# A nanobody against ferrous iron transport protein A

We start with a nanobody that sits across strands and helices of its target, ferrous iron transport protein A from Bacillota. Its CDR3 runs along a strand, while its CDR2 leans against the neighbouring helices.

The target: MHHADTVTPENCHTHSAGGPRVPLSFVRAGKEATVQSVSGKDETKRFLGSLGLVEGAHVCVISEMNGDVIVKVKGTRVAISKSMARRVMTV

The starting design: DVQLVESGGGVVQPGGSLRLSCVASGYSISDFIMGWYRQAPGKEREKVAHIDGFGDTDYADSAKGRFTISRDESKNTVYLQMNSLRPEDTAAYYCRALHQFGAIFYWGQGTLVTVSS

Folding the sequences together gives this model.
Amino acid sequence: MHHADTVTPENCHTHSAGGPRVPLSFVRAGKEATVQSVSGKDETKRFLGSLGLVEGAHVCVISEMNGDVIVKVKGTRVAISKSMARRVMTV
Amino acid sequence: DVQLVESGGGVVQPGGSLRLSCVASGYSISDFIMGWYRQAPGKEREKVAHIDGFGDTDYADSAKGRFTISRDESKNTVYLQMNSLRPEDTAAYYCRALHQFGAIFYWGQGTLVTVSS
Repeated sequence: MHHADTVTPENCHTHSAGGPRVPLSFVRAGKEATVQSVSGKDETKRFLGSLGLVEGAHVCVISEMNGDVIVKVKGTRVAISKSMARRVMTV
Repeated sequence: DVQLVESGGGVVQPGGSLRLSCVASGYSISDFIMGWYRQAPGKEREKVAHIDGFGDTDYADSAKGRFTISRDESKNTVYLQMNSLRPEDTAAYYCRALHQFGAIFYWGQGTLVTVSS
């Protein structure tokens, strides 16, 4: 089946609560996750916070390709590089 | 209204080098995940390299060790230095800008690279 596994649903499923702690880069498209922590220098944390990626934020992974992710947070789509997604721990 | 203009493509012999440039207008490249992609005849477009606003890079396996992505914010330009070129590197090379806020993609028109004897 062409592209069935890469098609991001319009809404995320809400069932990922209580799963293992993983970097955002490991969260599959179509899954919701909650930001547990953001690592890195203050500049990095401030940048990710400006995109809505702060402790306790709910994020929906829309698309993932080669570690880069497009997420929906507070109704806004944002793109997160592979490097930055690794700095965002989720549950 | 982001425009991306690639240049630097051409015909080169195996083992040669080329430097591609992608000049962006409209917005600062620091707000984007910039990238180079390529499409060979009869194949799908594939990632070559990405660079984010903090300068962190990521390469496809086919590019590692031979290609280097870099950026110059003062010129609003992203580069792809391609060394040790092989015939299988023959493709149209496209610059891509992925705006981090809103997650909107922009593509350049492409520049052709031909590696042949």

Numbering runs sequentially along each chain and follows no antibody scheme. The binder's Q100 and G102 form backbone hydrogen bonds with target A79 and R77, and its F54 lies against target F47 and M84. Nearby, its D52, D56 and D58 meet target S81, R87 and K82, respectively.

Every structure and binding effect we discuss comes from computation, with nothing measured.

## I33V and F105K

Carrying I33V and F105K, the binder is predicted to be greatly impaired relative to the start, our first running best. I33 rests against target A79, I80 and S81, and F105 against target I70, but the variant cannot be placed reliably. Shrinking one hydrophobic side chain or charging the other could be responsible. We keep neither replacement.

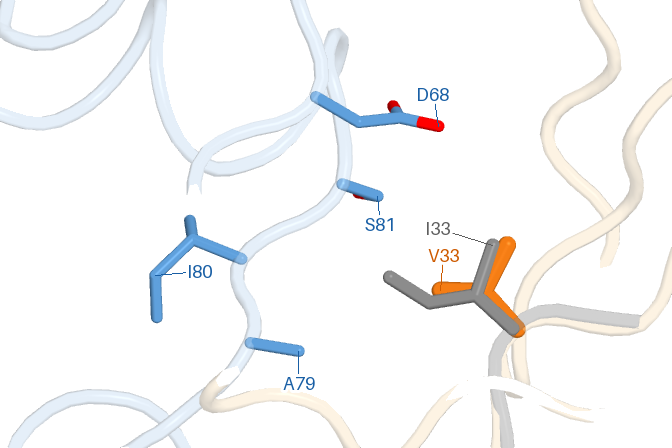
I33V laid onto the earlier pose, with the old side chain gray, the new one orange, and target D68, A79, I80 and S81 blue. In every panel, a dashed line is a polar contact in that particular model; the description keeps to bonds found in a majority of the models.

## F54L and G102T

The predicted affinity conferred by F54L and G102T exceeds that of the running best. Leucine keeps phenylalanine's contacts with target E43, T44, F47 and M84, while threonine gives up glycine's backbone bond to target R77. Elsewhere, binder D52 and Q100 gain target M84 and binder F101 gains target F47, although binder I33 loses target I80. A closer fit against the helices may outweigh the losses. Both replacements go forward.

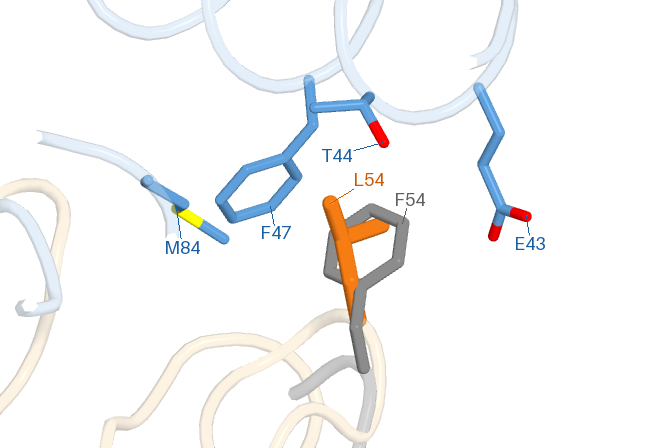
F54L beside target E43, T44, F47 and M84.

## F101L and T102H

Should F101L and T102H be adopted, we expect the target to be held more weakly. F101 spans target F47, S50 and L51, whereas leucine reaches only L51. Histidine, like threonine, just grazes target R77, so the missing ring seems the likelier cause. The running best stands.

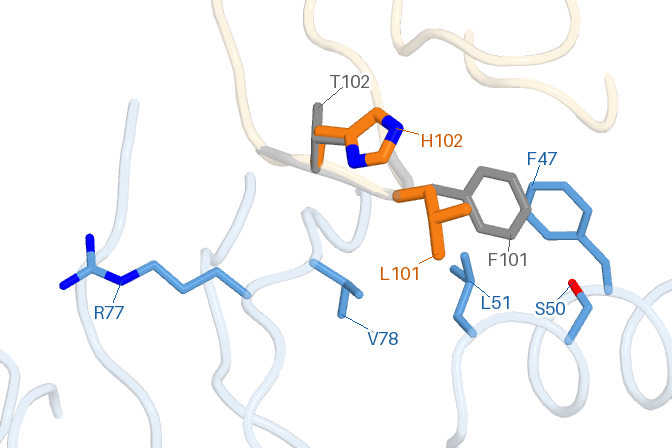
F101L and T102H with target F47, S50, L51 and R77.

## Q100M and A103D

The Q100M and A103D variant's modelled grip is far looser than before, and no dependable binding position emerges. Methionine cannot reproduce glutamine's side-chain hydrogen bond to the backbone of target A79. Aspartate puts a charge where alanine nestles among target I70, R77 and V78, and burying it is plausibly costly. We drop both.

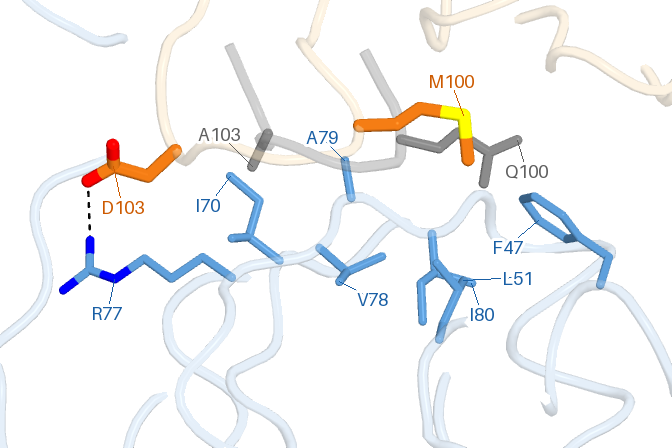
Q100M and A103D with target F47, I70, R77, V78 and A79.

## D52T and F101Y

Next come D52T and F101Y: a large predicted regression from the running best. D52 hydrogen-bonds to target S81, and F101 covers the largely hydrophobic patch around target F47 and L51. Threonine may miss that bond, and tyrosine's hydroxyl may suit the patch poorly, but the variant's placement is too uncertain to tell. Neither is kept.

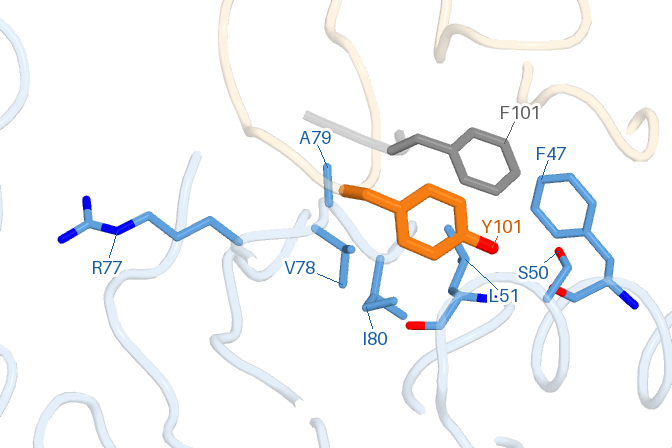
F101Y laid onto the earlier pose, near target F47, S50 and L51.

## Q100A and T102Q

Carrying Q100A and T102Q, the binder is essentially unchanged in predicted binding. Alanine loses glutamine's side-chain hydrogen bond and its contacts with target F47 and M84, yet keeps the backbone pairing with target A79. Binder I33 gains target I80 and binder L98 gains target D68, perhaps compensating. Position 102 still only brushes target R77. We stay with the running best.

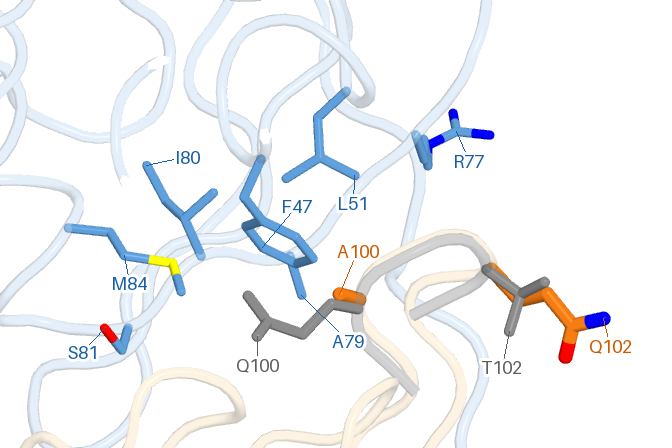
Q100A and T102Q with target F47, R77, A79 and M84.

## D58S and H99W

The computed affinity conferred by D58S and H99W trails far behind that of the running best, with no convincing arrangement on the target. Serine removes the salt bridge to target K82, while tryptophan adds bulk where histidine only skims target A79. Lost attraction or a crowded CDR3 could explain this, and we discard the pair.

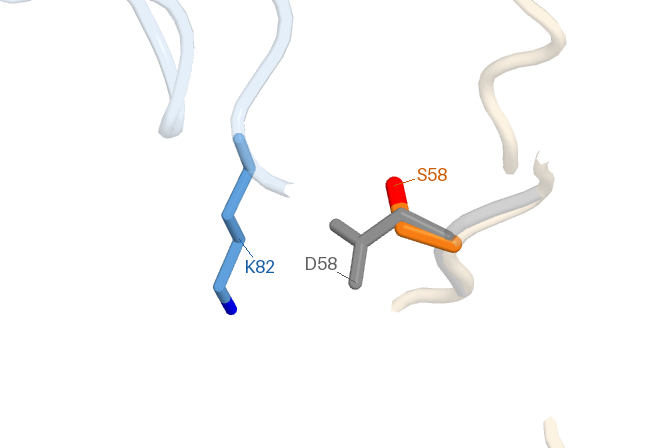
D58S laid onto the earlier pose, beside target K82.

## D56F and A103G

Should D56F and A103G be adopted, the target is predicted to be held much more weakly. Phenylalanine lies against target S83, M84 and R87, but forfeits aspartate's hydrogen bond to S83 and salt bridge to R87. Glycine, lacking alanine's methyl group, hardly reaches target I70, R77 and V78. Either loss could matter, and neither replacement stays.

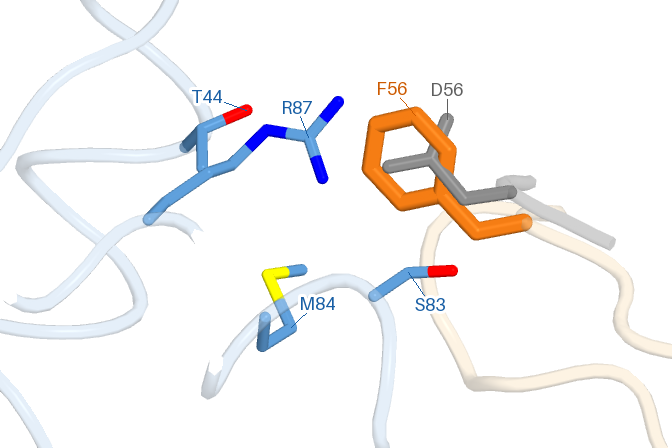
D56F beside target S83, M84 and R87.

## L54G and R96F

The L54G and R96F variant's predicted grip is much looser than before, and its position on the target is unresolved. Glycine strips away the side chain that covers target F47 and M84, and phenylalanine cannot replace arginine's salt bridge to target D68. We cannot divide the blame, and we leave both behind.

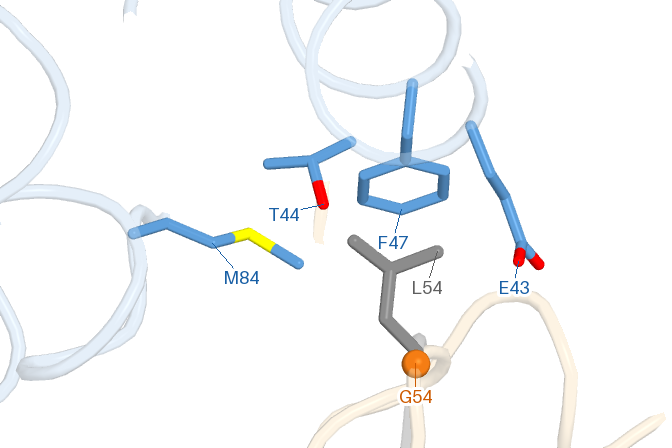
L54G laid onto the earlier pose, near target E43, T44, F47 and M84.

## D56S and L98V

Now D56S and L98V: a computed regression from the running best. Serine loses the hydrogen bond to target S83 and the salt bridge to target R87, while the shorter valine scarcely meets target A79, where leucine rests. Both positions probably need their reach, and position 56 its charge. The running best holds.

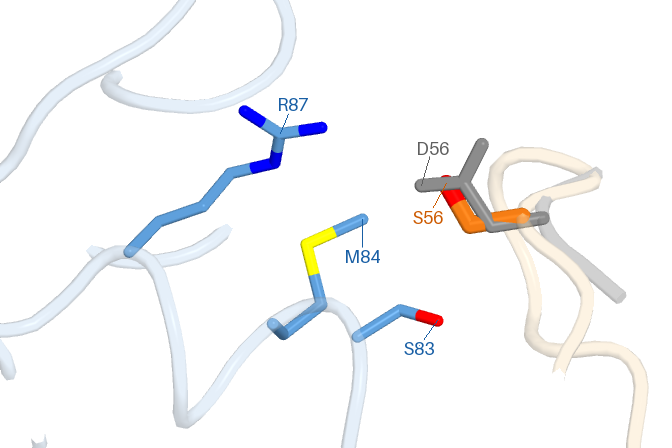
D56S beside target S83, M84 and R87.

## D31G and H99N

Carrying D31G and H99N, the binder is improved in predicted binding over the running best. Position 31 makes no lasting contact before or after, and asparagine, like histidine, only grazes target A79. The contacts do not explain this gain. Both replacements go forward.

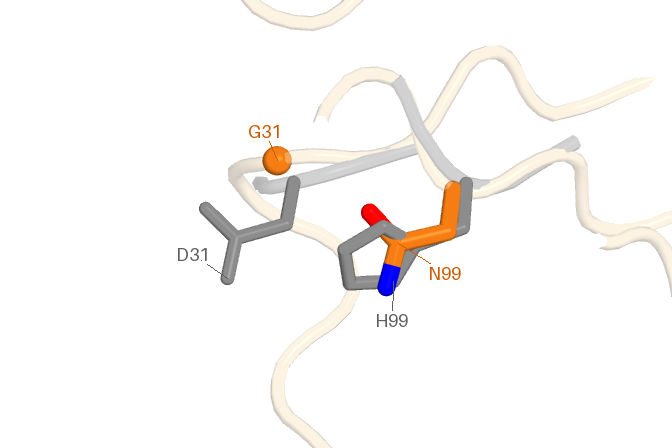
H99N and D31G, with no target residue close enough to draw.

## D58E and A103D

The modelled affinity conferred by D58E and A103D falls far below that of the running best, and the design finds no reliable seat. Glutamate preserves the charge that pairs with target K82, though with a longer reach. Suspicion falls more on aspartate, again placed beside hydrophobic target I70 and V78, but its effect is not isolated. We keep neither.

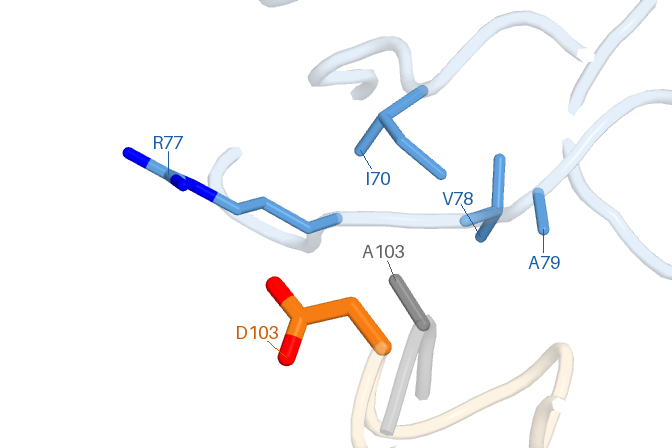
A103D laid onto the earlier pose, among target I70, R77, V78 and A79.

## L54F and L98R

Should L54F and L98R be adopted, we expect a far weaker hold on the target, and the modelled placement becomes unreliable. Phenylalanine already fits against target F47 and M84 in the starting design. That points toward arginine, which brings a long, charged side chain to where leucine meets target A79. Both are set aside.

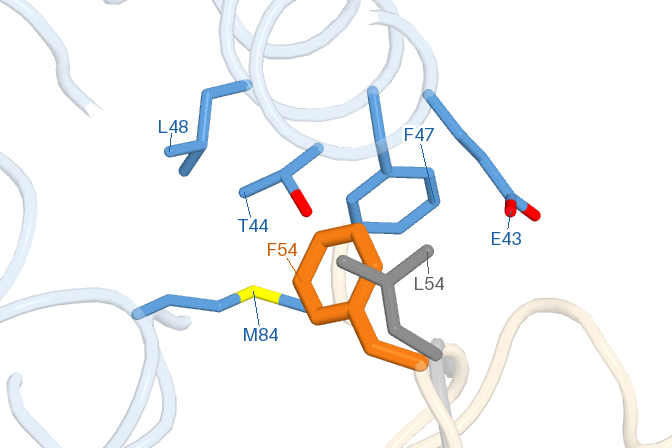
L54F laid onto the earlier pose, near target T44, F47 and M84.

## Q100V and F101Y

The Q100V and F101Y variant's computed grip is looser than before. Valine keeps the backbone bond to target A79 and touches target F47 and L51, but loses target M84 and glutamine's side-chain bond. Tyrosine retains target L51 while letting go of F47 and S50, which suggests that it fits this helix less well than phenylalanine. The running best remains.

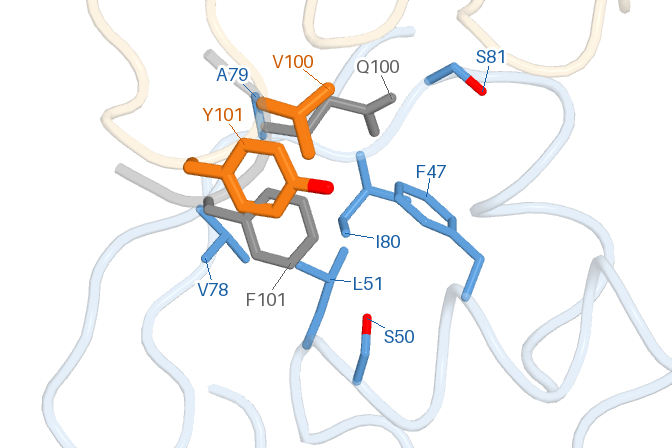
Q100V and F101Y with target F47, S50, L51 and A79.

## F101Y and A103G

On to F101Y and A103G: a steep predicted regression, leaving no trustworthy placement. The design alters the ring facing target F47, S50 and L51 and removes the methyl group facing target I70 and V78. It may therefore loosen CDR3 from helix and strands at once. Neither replacement goes forward.

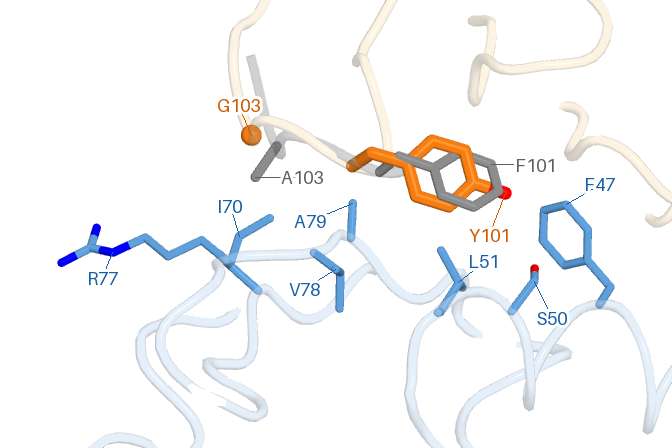
F101Y and A103G laid onto the earlier pose, with target F47, L51, I70 and V78.

## G53P and Q100A

Carrying G53P and Q100A, the binder improves on the running best in modelled binding. Glycine only brushes target M84, whereas proline settles against target F47. Alanine gives up glutamine's side-chain contacts, including that same F47, but preserves the backbone bond to target A79.

The interface also shifts. Binder I33 gains target A79 and I80, and binder L98 gains target D68. Meanwhile the binder's H50, L54 and D58 lose their links to target D68, E43 and K82, respectively. Since Q100A is about neutral alongside T102Q, proline may supply the gain, perhaps also by stiffening CDR2, though it is never tested alone. We keep both.

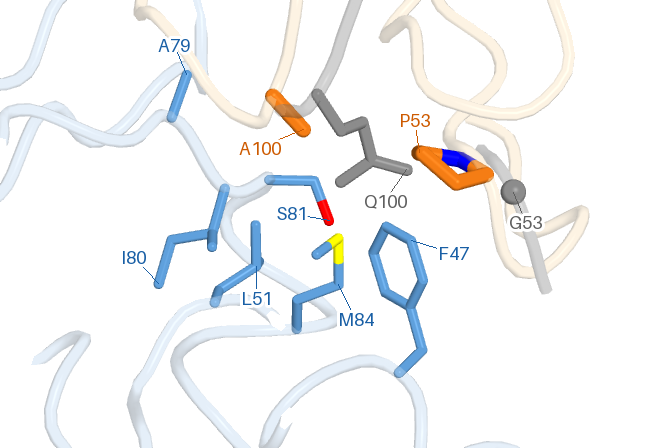
Q100A and G53P with target F47, A79, I80 and M84.

## L54F and I104Y

The predicted affinity conferred by L54F and I104Y roughly equals that of the running best. Phenylalanine meets target T44, F47 and M84, just as leucine does. Tyrosine, replacing an isoleucine without steady contacts, touches target M1 and hydrogen-bonds to target H3, and the adjacent binder backbone pairs with target H2 and A4. These additions bring no clear benefit, possibly because ordering a flexible chain end has a cost. We keep the running best.

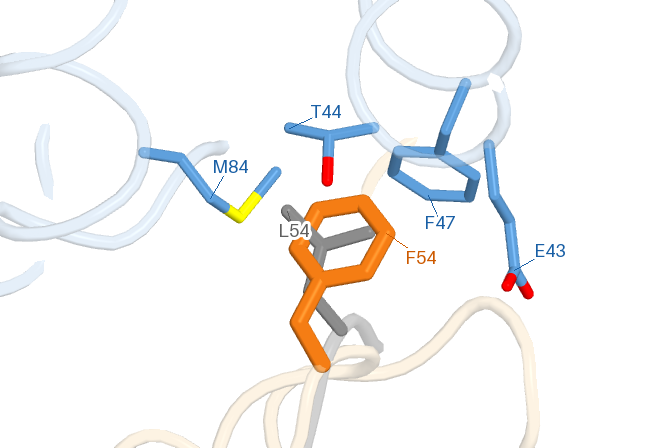
L54F beside target E43, T44, F47 and M84.

## D56A and A100R

Should D56A and A100R be adopted, the target is expected to be held far more weakly, with no settled binding position. Alanine removes aspartate's bonds to target S83 and R87, and arginine may crowd the backbone pairing at target A79. Both also make the binder more positive near basic target residues. We take neither.

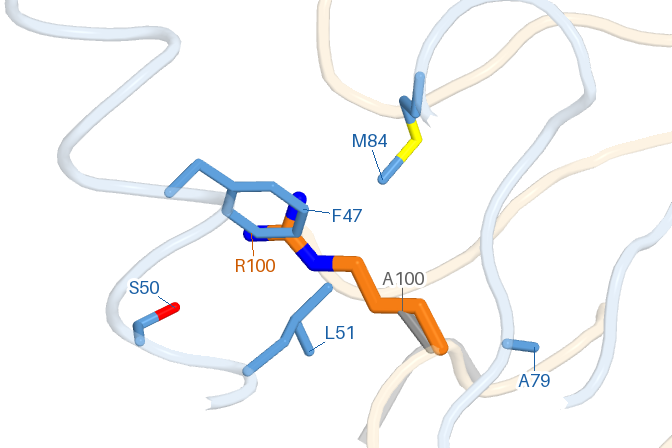
A100R laid onto the earlier pose, near target F47, L51, A79 and M84.

## D52T and F105L

Consider D52T and F105L: a predicted regression from the running best. Threonine stays against target M84 but loses aspartate's hydrogen bond and contact with target S81. F105 by now only skims target D68, and leucine makes no steady contact, so the loss at S81 seems the likelier cause. Both are dropped.

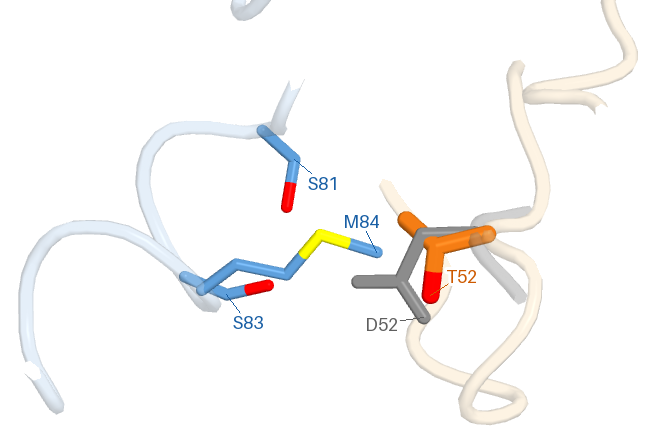
D52T beside target S81, S83 and M84.

## The best design and what the target wants

The best design overall carries D31G, G53P, F54L, H99N, Q100A and G102T. It is predicted to bind far better than the start, with a confidently modelled interface.

Its sequence: DVQLVESGGGVVQPGGSLRLSCVASGYSISGFIMGWYRQAPGKEREKVAHIDPLGDTDYADSAKGRFTISRDESKNTVYLQMNSLRPEDTAAYYCRALNAFTAIFYWGQGTLVTVSS

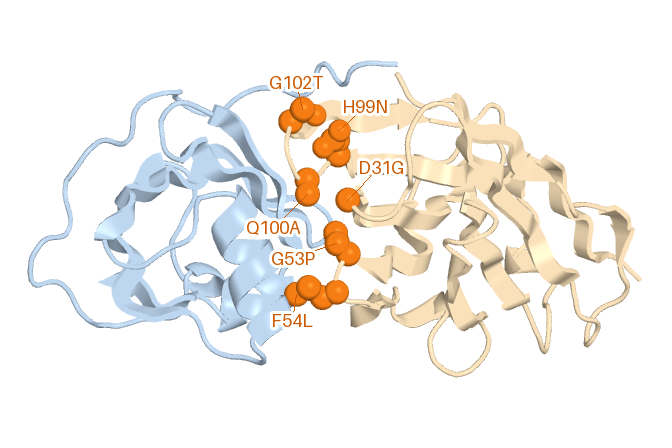
The whole final complex, with the target pale blue, the binder pale orange, and side chains that differ from the start as orange spheres.

Along the target's strands, the predictions favor a backbone hydrogen bond from binder position 100 to target A79, for which alanine suffices. Around it they favor the binder's hydrophobic I33 and L98, and a small alanine at 103 against target I70 and V78.

On the helical patch formed by target F47, L51 and M84, they favor nonpolar cover from the binder: phenylalanine at 101, leucine or phenylalanine at 54, and proline at 53 in company with alanine at 100. The favored polar partners are binder D52 for target S81, binder D56 for target S83 and R87, and binder R96 for target D68. The salt bridge to target K82 appears dispensable.

Because the replacements come in pairs, each warning is an inference. Still, the predictions favor avoiding charge at binder positions 98, 100 and 103, glycine at 54 or 103, tyrosine or leucine at 101, and any loss of the aspartates at 52 and 56.